Design review of a minibinder against an Entamoeba TLDc protein

The starting design is an 86-residue minibinder that lays a strand, with neighbouring loops and helices, across a mostly loop-built surface of a TLDc domain-containing protein from Entamoeba. All structures and binding effects here are computed predictions, not experimental findings.

The target sequence, possibly one domain of the protein: MTFINTQINKLKQFVGLDNYEIIFDSDIMEMTRLSFVKSIEGRKDIAIVIINNYNHIYGCYQKLTIKHAQNPSQEGYTTKHNYCVDPYHFIFSLLSDSIPPTKWMKVPTPQRVLNQIKIMDTLEILPTNSNPLNDYIFCVAHAFGFWKPQLNEGESAYTFFKLNEAYINAPTHLELTGINQSKPGCNTYSKITRLLVIQFY

The starting binder: MLISFEDGSVVLVAENSKGNYVVFSLVEEDGENKVKTEEMTADELSKLIKKNRGVVEHAGIFEADDDEIEKLKDEILSTLEFYARR

In silico complex, binder last:
């Protein structure tokens, strides 16, 4: 059993499903928004697993079907978005220098940001054709996100400065990613070394 | 759309009917919070994001011309104020 499979097995107790398949692996597949979206669109029971340059392993879980971004030109005054509403969503840590494997559920919040946005939204897949967002792959609302990753190079991942308000008993940035905030109210940045998507069944 | 920057500041972004972006930021005038509004092309917004290490915290983008912006002005301000708190 490989090191990666050992880490993924820790997720089974959080997910409650015994079987899985790796459906995206940045070590094997091209790391582009298109490749990533094609791997996950239409699937349910999906975990996104991130390994960073500090050897922390963390991610998020979506139970409900992943939907592709809608064409924004089809509705008049509407929010253009590509996110998934999922009350079963959680973020997790599988390997950390400071905490054991843990999951965190999102804080229940009122359904309002500009009347157009549900606060319970969790995973956002950015439009493939958006020019200012061309390099973004996905983000987990109020948690973390990823640009077109330069694996083992640069700063392609960030962690949201209000993470501590977004999840019940939220981890610190240090606990989750191994990178300490330089001061309260700052995002932290890192590079990822591997991105996996796991489908459970 | 919500974008956060390295210094902890945030902006909201809408798209207008011309296909440009309307960027809302919080400014303080005489001890009072106000919304600064700035229209940008896609290239200008991309440069702003890159220059300031911006990250997209919420990708949902809404369409808003002047009428919609006026209807949403209090929500825009309160949203910017929420994220400005530490």
């Amino acid at each position: 059993m490989t090191f990666i499979n050992t880490q993924i097995n820790k997720l089974k107790q959080f997910v409650g499903l015994d079987n899985y398949e790796i459906i995206f692996d940045s070590d094997i597949m091209e790391m582009t928004r298109l490749s990533f979206v094609k791997s996950i669109e239409g699937r349910k029971d999906i975990a996104i697993v991130i390994i960073n340059n500090y050897n922390h392993i963390y991610g998020c879980y979506q139970k409900l079907t992943i939907k592709h971004a809608q064409n924004p030109s089809q509705e008049g005054y509407t929010t253009k978005h590509n996110y998934c509403v999922d009350p079963y969503h959680f973020i997790f840590s599988l390997l950390s220098d400071s905490i054991p494997p843990t999951k965190w559920m999102k804080v229940p919040t009122p359904q309002r940001v500009l009347n157009q946005i549900k606060i319970m939204d969790t995973l956002e897949i950015l439009p493939t054709n958006s020019n200012p967002l061309n390099d973004y792959i996905f983000c987990v609302a109020h948690a973390f996100g990823f640009w077109k990753p330069q694996l083992n190079e640069g700063e392609s991942a960030y962690t949201f400065f209000k993470l501590n308000e977004a999840y019940i008993n939220a981890p610190t940035h240090l606990e989750l990613t191994g990178i300490n905030q330089s001061k309260p109210g700052c995002n932290t940045y890192s590079k990822i070394t591997r991105l996996l998507v796991i489908q459970f069944y | 759309m919500l974008i956060s920057f390295e210094d902890g500041s945030v902006v909201l972004v809408a798209e207008n009917s011309k296909g440009n972006y309307v960027v809302f930021s919080l400014v303080e005038e005489d001890g009072e919070n106000k919304v600064k509004t700035e229209e940008m092309t896609a290239d200008e917004l991309s440069k702003l994001i890159k220059k300031n290490r911006g990250v997209v915290e919420h990708a949902g983008i809404f369409e808003a011309d002047d009428d919609e912006i006026e209807k949403l002005k209090d929500e825009i301000l309160s949203t910017l104020e929420f994220y400005a708190r530490r």

The binder's fifth strand runs through the site. Its Val55, Val56 and Glu57 lie against target Leu133, Tyr136, Trp147, Tyr158 and Phe160, and just before them binder Arg53 forms a salt bridge with target Glu155. The binder's first helix reaches target Pro132, while its second runs past target Leu114 and ends near target His142. This design is the initial running best, on which mutants are built until one replaces it.

Mutant 1. Lysine in place of Tyr21, with asparagine in place of Glu63, is predicted to compromise affinity severely. Both are strand residues at the margin, Tyr21 grazing target Pro132 and Glu63 brushing the target loop around Tyr77. The mutant has no reliable placement, and such light contacts do not explain why.

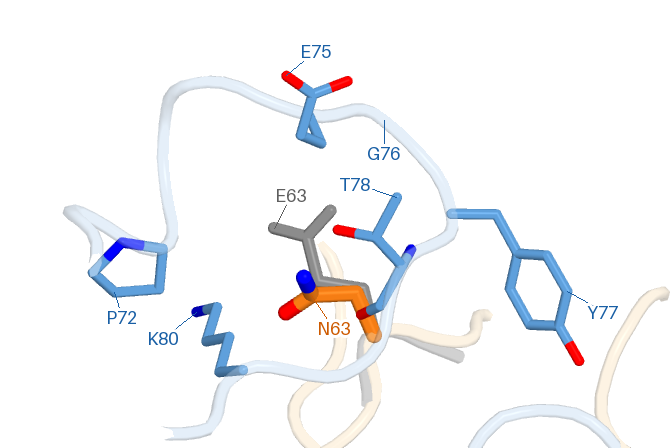
Asparagine in place of Glu63, overlaid on the earlier pose near target Tyr77 and Lys80, with the old side chain gray, the new one orange and target residues blue. Each close-up shows one of several predicted models, with close polar atoms joined by dashes; the text goes by what most predictions agree on, which may be fewer bonds.

Mutant 2. With alanine in place of Arg53 and isoleucine in place of Leu72, the binder is expected to associate far less readily than the running best. Its position becomes uncertain. Alanine cannot reproduce the loop arginine's salt bridge to target Glu155 or its packing on target Tyr189. That is a plausible cause, though the helix change also affects a residue resting on target Tyr77.

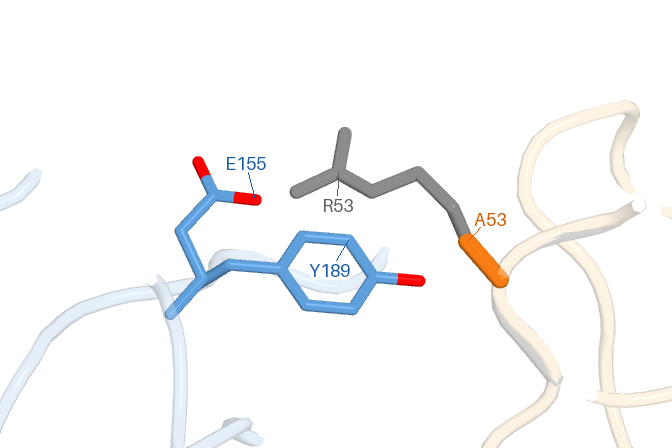
Alanine in place of Arg53, overlaid on the earlier pose beside target Glu155 and Tyr189.

Mutant 3. Valine in place of both Ser4 and Phe82 probably leaves the binder binding less tightly. Ser4, in the first strand, touches target Phe161 and hydrogen-bonds to target Asn187, while helical Phe82 only skims target Lys162. No dependable pose emerges, but valine's lack of a hydroxyl for Asn187 may contribute.

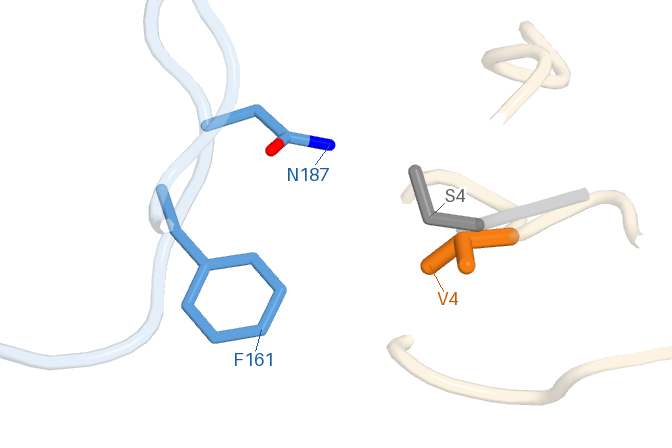
Valine in place of Ser4, with target Phe161 and Asn187.

Mutant 4. Given proline in place of Ala59 and aspartate in place of Tyr83, the binder's predicted hold loosens greatly. Ala59, in a loop, makes a backbone hydrogen bond to target Glu124, and proline has no amide hydrogen to donate. Aspartate removes a ring that lies against target His142, Phe160 and Lys162. Either could explain why the complex no longer takes a clear shape.

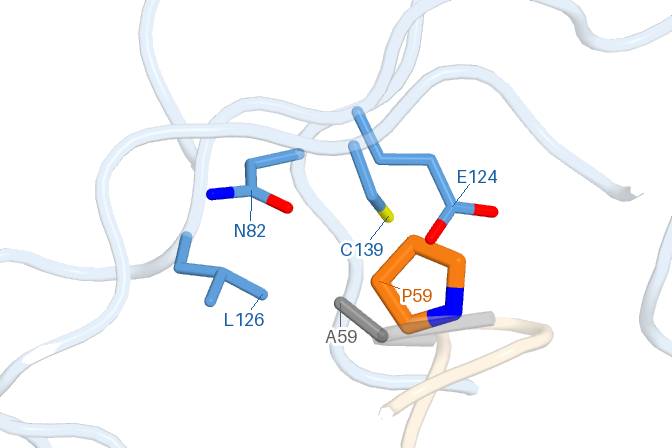
Proline in place of Ala59, overlaid on the earlier pose near target Glu124 and Leu126.

Mutant 5. The binder bearing threonine in place of Phe62 and tryptophan in place of Glu63 badly underperforms the running best in the prediction. Phe62, in the sixth strand, rests on target Thr79 and Leu114. Shrinking it while enlarging its neighbour may spoil the fit, but the new arrangement is too uncertain to inspect.

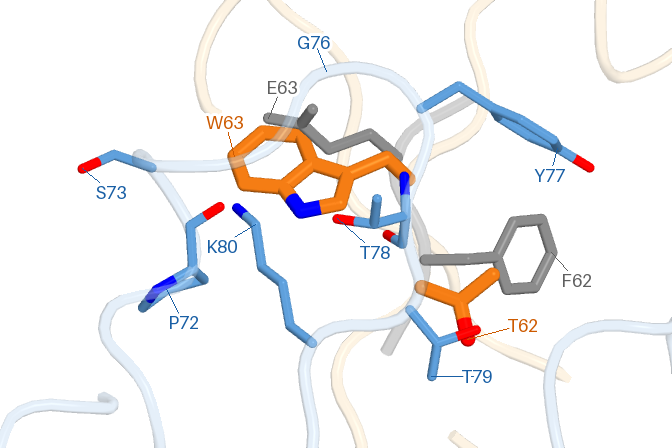
Threonine in place of Phe62 and tryptophan in place of Glu63, overlaid on the earlier pose along target Tyr77 to Lys80.

Mutant 6. Serine in place of His58, with tyrosine in place of Phe82, seems to help predicted binding. The histidine lies against target Tyr83 and Ile117, whereas serine sits by target Ile119 and hydrogen-bonds to target Glu124 and the Met120 backbone. Tyr82 adds a hydrogen bond to target Glu165, and binder Glu57 gains a backbone bond with target His142. A smaller residue may let the strand settle closer, though either change could be responsible. Both carry forward in the new running best.

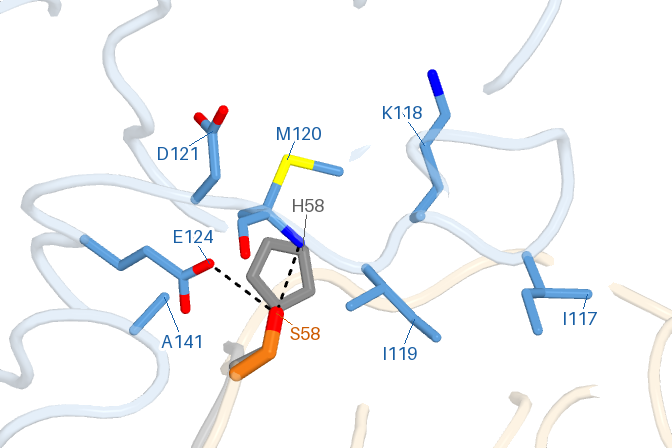
Serine in place of His58, among target Ile117, Ile119, Met120 and Glu124.

Mutant 7. Alanine in place of Gly54, with isoleucine in place of Glu57, boosts computed affinity. Position 54 keeps its backbone bond to target Tyr136. Ile57 retains the backbone bond with target His142 and now packs against that ring as well as target Phe160. A branched hydrocarbon plausibly suits this aromatic surface better than a carboxylate, although its effect is not isolated. This mutant becomes the running best.

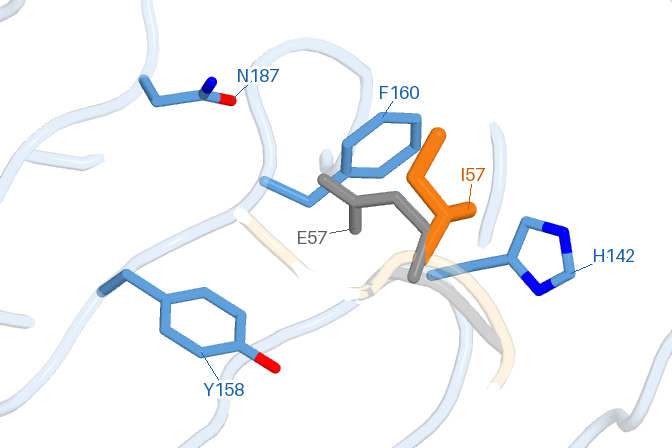
Isoleucine in place of Glu57, with target His142, Tyr158 and Phe160.

Mutant 8. With lysine in place of both Arg53 and Val55, the binder is predicted to associate much less readily. No convincing pose remains. Val55 nestles among target Tyr158, Phe160, Asn187 and Tyr189, where burying a charge is likely costly. Lys53 stays positive but may not match arginine's reach toward target Glu155.

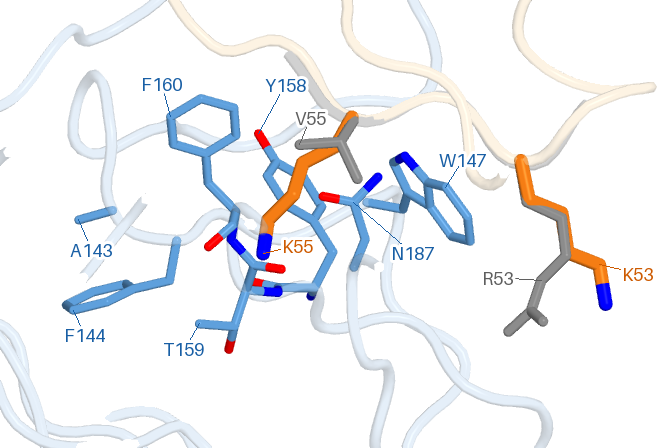
Lysine in place of Val55 and Arg53, overlaid on the earlier pose near target Trp147, Tyr158 and Phe160.

Mutant 9. Tryptophan in place of Ile57, with threonine in place of Arg86, probably leaves binding far weaker. Tryptophan still lies on target His142 and Phe160 but loses the backbone bond to His142, suggesting that its bulk displaces the strand. Terminal Thr86 gives up arginine's hydrogen bond to target Gly185. Binder Ile49 also leaves target Tyr136, and binder Glu63 loses a salt bridge with target Lys80.

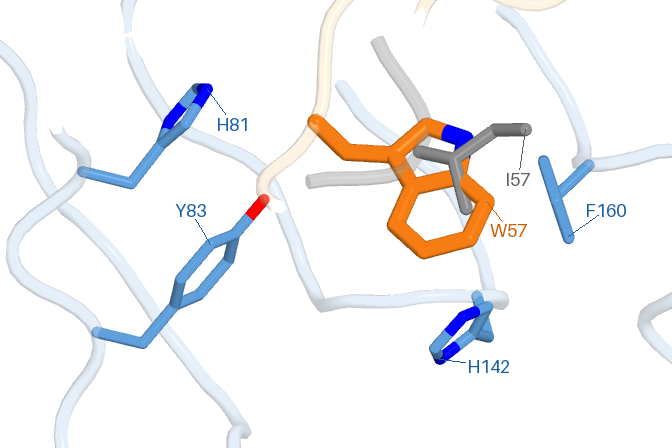
Tryptophan in place of Ile57 near target His142 and Phe160, with the old binder laid onto the new pose.

Mutant 10. With glutamate in place of both Lys50 and Ile57, and aspartate in place of Ala59, the modelled hold slackens sharply. The binder finds no settled position. Glu50 turns a salt-bridge partner of target Asp135 into a like charge, and Asp59 brings another acid near target Glu124. Repulsion is a likely cause, since earlier designs accommodate Glu57.

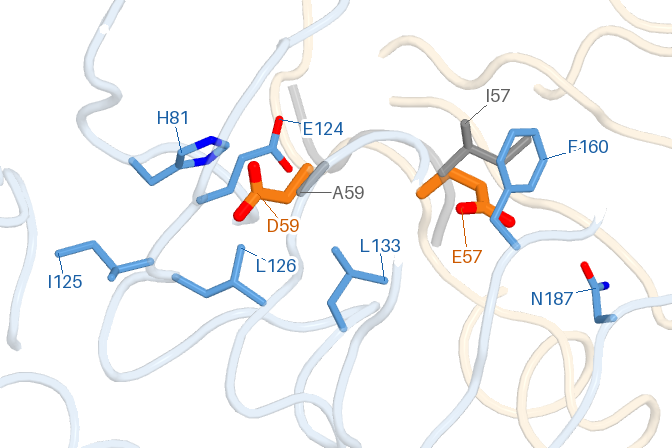
Glutamate in place of Ile57 and aspartate in place of Ala59, overlaid on the earlier pose near target Glu124, Leu126 and Phe160.

Mutant 11. The binder bearing valine in place of Ile61 and histidine in place of Glu75 is predicted to perform like the running best. Both original residues touch the target only lightly. Val61, in a loop, now leans on target Lys80, while helical His75 just grazes target Val113. These edge positions appear tolerant, and neither change is kept.

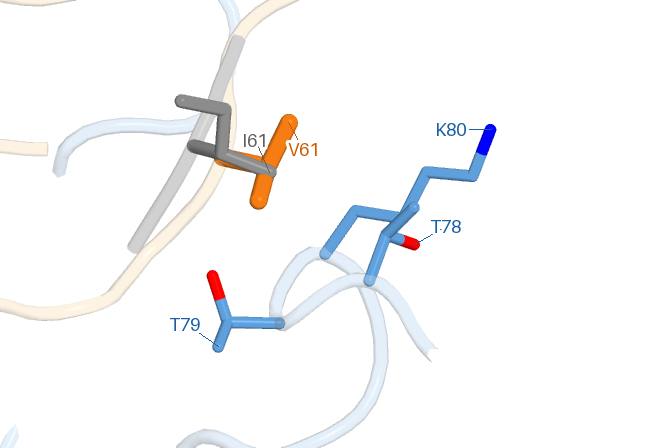
Valine in place of Ile61, beside target Thr78, Thr79 and Lys80.

Mutant 12. Methionine in place of both Ala42 and Val56, with alanine in place of Glu63, seems to hurt predicted binding badly. The docking becomes unreliable. Val56 fits against target Leu133 and Tyr136, where a longer chain may not find room. Ala63 cannot bridge to target Lys80, and Met42 adds bulk by target Asn131, so the cause remains open.

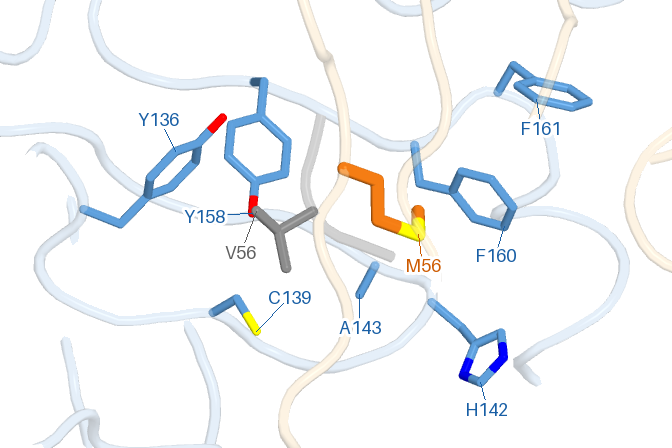
Methionine in place of Val56, overlaid on the earlier pose near target Tyr136, Cys139 and Tyr158.

Mutant 13. Lysine in place of Val55, with glutamine in place of Ile57, greatly compromises computed affinity. Two nonpolar strand residues facing target Phe160 become polar, and no trustworthy pose results. The shared Lys55 with mutant 8 strengthens the suspicion that this aromatic patch rejects a charge there.

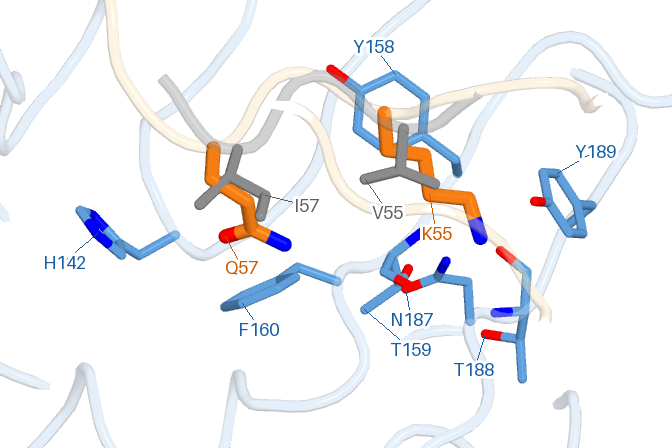
Lysine in place of Val55 and glutamine in place of Ile57, overlaid on the earlier pose by target His142, Tyr158, Phe160 and Tyr189.

Mutant 14. With methionine in place of Phe5 and glycine in place of Glu15, the binder is expected to associate about as readily as the running best. Position 5 goes from a glancing contact with target Asn187 to a backbone hydrogen bond, and position 15 has no lasting target contact either way. Binder Ile61 gains target Tyr77 while binder Glu63 loses its bridge to target Lys80, so that bridge appears dispensable. Neither change is kept.

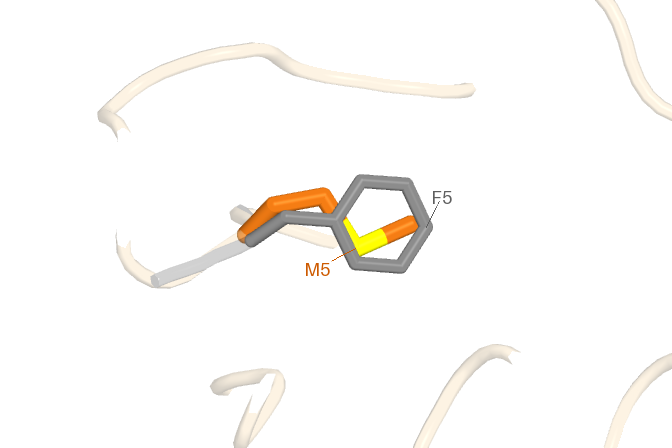
Methionine in place of Phe5, with no target residue near enough to draw.

Mutant 15. Valine in place of Ser46, with isoleucine in place of Val56, probably leaves the binder binding less tightly. Val46 still touches target Pro132, and Ile56 keeps valine's contacts with target Leu133, Tyr136 and Tyr158. However, binder Ile49 comes away from target Tyr136 and binder Ser58 loses its bond to target Glu124. The added bulk may be nudging the neighbours out of place.

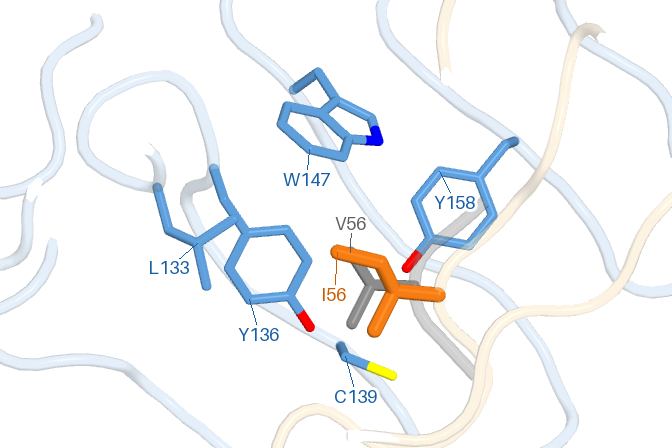
Isoleucine in place of Val56, among target Leu133, Tyr136, Cys139 and Tyr158.

Mutant 16. With arginine in place of Lys50 and histidine in place of Phe62, the predicted hold stays about the same. Arginine preserves the salt bridge to target Asp135. His62 rests on target Tyr77, whereas phenylalanine lies on target Gln116 and Ile117. Binder Arg53 gains a hydrogen bond to target Asn152 and binder Ser58 loses one to target Met120, so gains and losses may cancel. The running best stands.

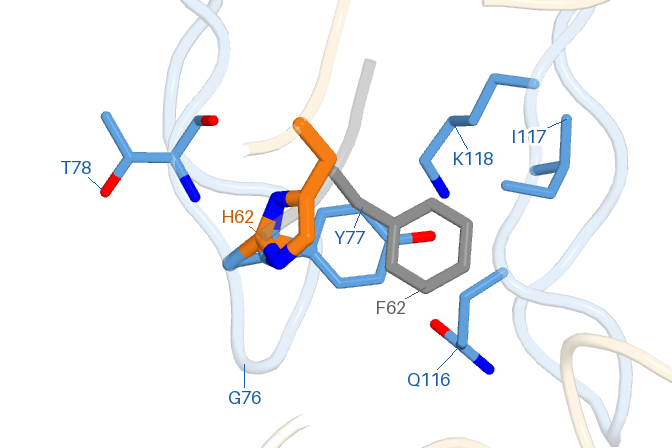
Histidine in place of Phe62, with target Tyr77, Gln116 and Ile117.

Mutant 17. The binder bearing alanine in place of Ile57 and isoleucine in place of both Ala59 and Arg85 falls far below the running best in predicted binding. Its placement is unresolved. Ala57 offers little surface to target His142 and Phe160, and Ile59 may crowd the loop at target Glu124. Arg85 bonds to target Lys162 through the backbone, leaving its part unclear.

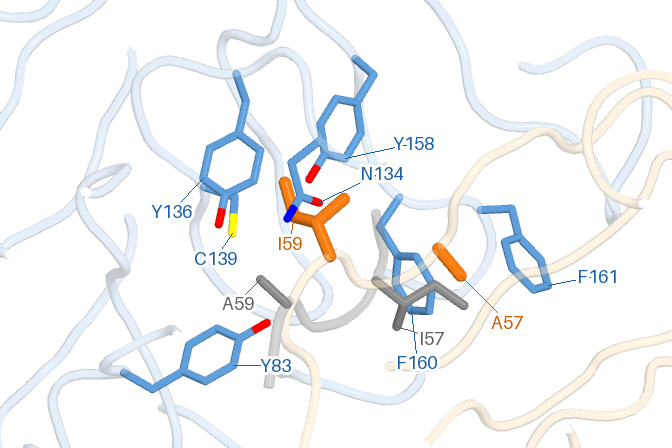
Isoleucine in place of Ala59 and alanine in place of Ile57, with target Tyr136, Cys139, Tyr158 and Phe160.

Mutant 18. Isoleucine in place of Ala42, arginine in place of Lys50 and glycine in place of Ala54 together seem to help predicted binding. In the first helix, Ile42 extends alanine's contact with target Asn131 to Ser130 and Pro132. Arg50 and Gly54 preserve the bonds to target Asp135 and Tyr136. Binder Met1 gains target Pro132, while binder Val10 leaves target Phe161. Broader packing on the proline loop is a plausible, though unisolated, explanation. All three changes are kept.

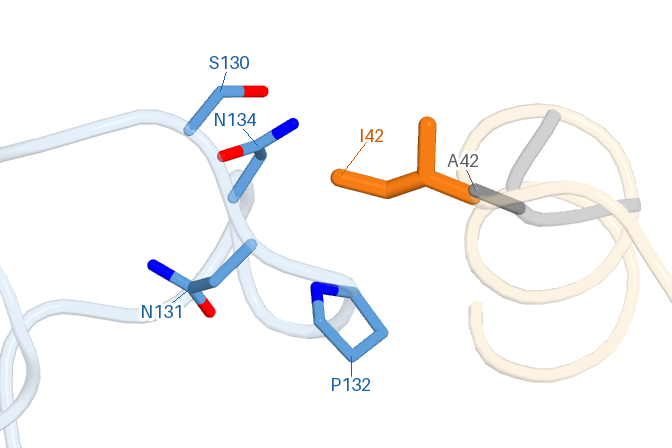
Isoleucine in place of Ala42, against target Ser130, Asn131 and Pro132.

Mutant 18 is the best design overall, with a confidently modelled interface and predicted binding far better than the start. It differs from the start by Ile42, Arg50, Ile57, Ser58 and Tyr82.

The final sequence: MLISFEDGSVVLVAENSKGNYVVFSLVEEDGENKVKTEEMTIDELSKLIRKNRGVVISAGIFEADDDEIEKLKDEILSTLEYYARR

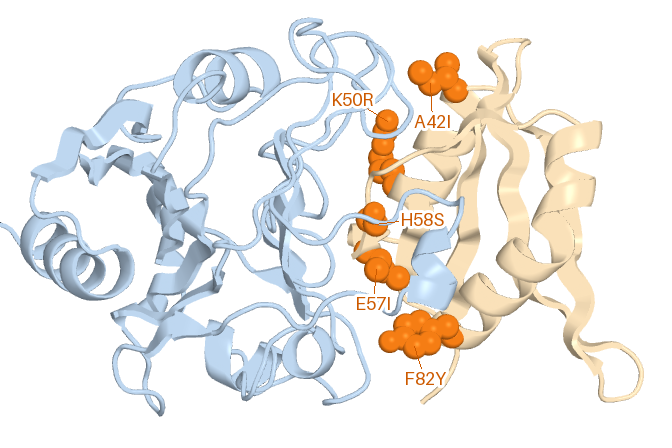
The whole final complex, with the target pale blue, the binder pale orange and side chains that differ from the start as orange spheres.

Because the changes come in groups, preferences at single positions are inferences. The predictions favor a compact nonpolar strand over target Leu133, Tyr136, His142, Tyr158 and Phe160: valine at binder positions 55 and 56, and isoleucine at 57. Small residues follow, with binder Ser58 bonding to target Met120 and the backbone of binder Ala59 bonding to target Glu124. Around this core, they favor binder Arg53 for target Glu155, a positive residue at 50 for target Asp135, and isoleucine at 42 against the target's Pro132 loop. Binder Ser4 and Tyr83 are worth retaining for their hydrogen bonds to target Asn187 and His142.

The predictions argue against lysine at binder position 55, anything larger than valine at 56, tryptophan at 57, proline or bulk at 59, and acids facing target Asp135 or Glu124. Binder positions 5, 15, 61 and 75 appear to leave more room for variation.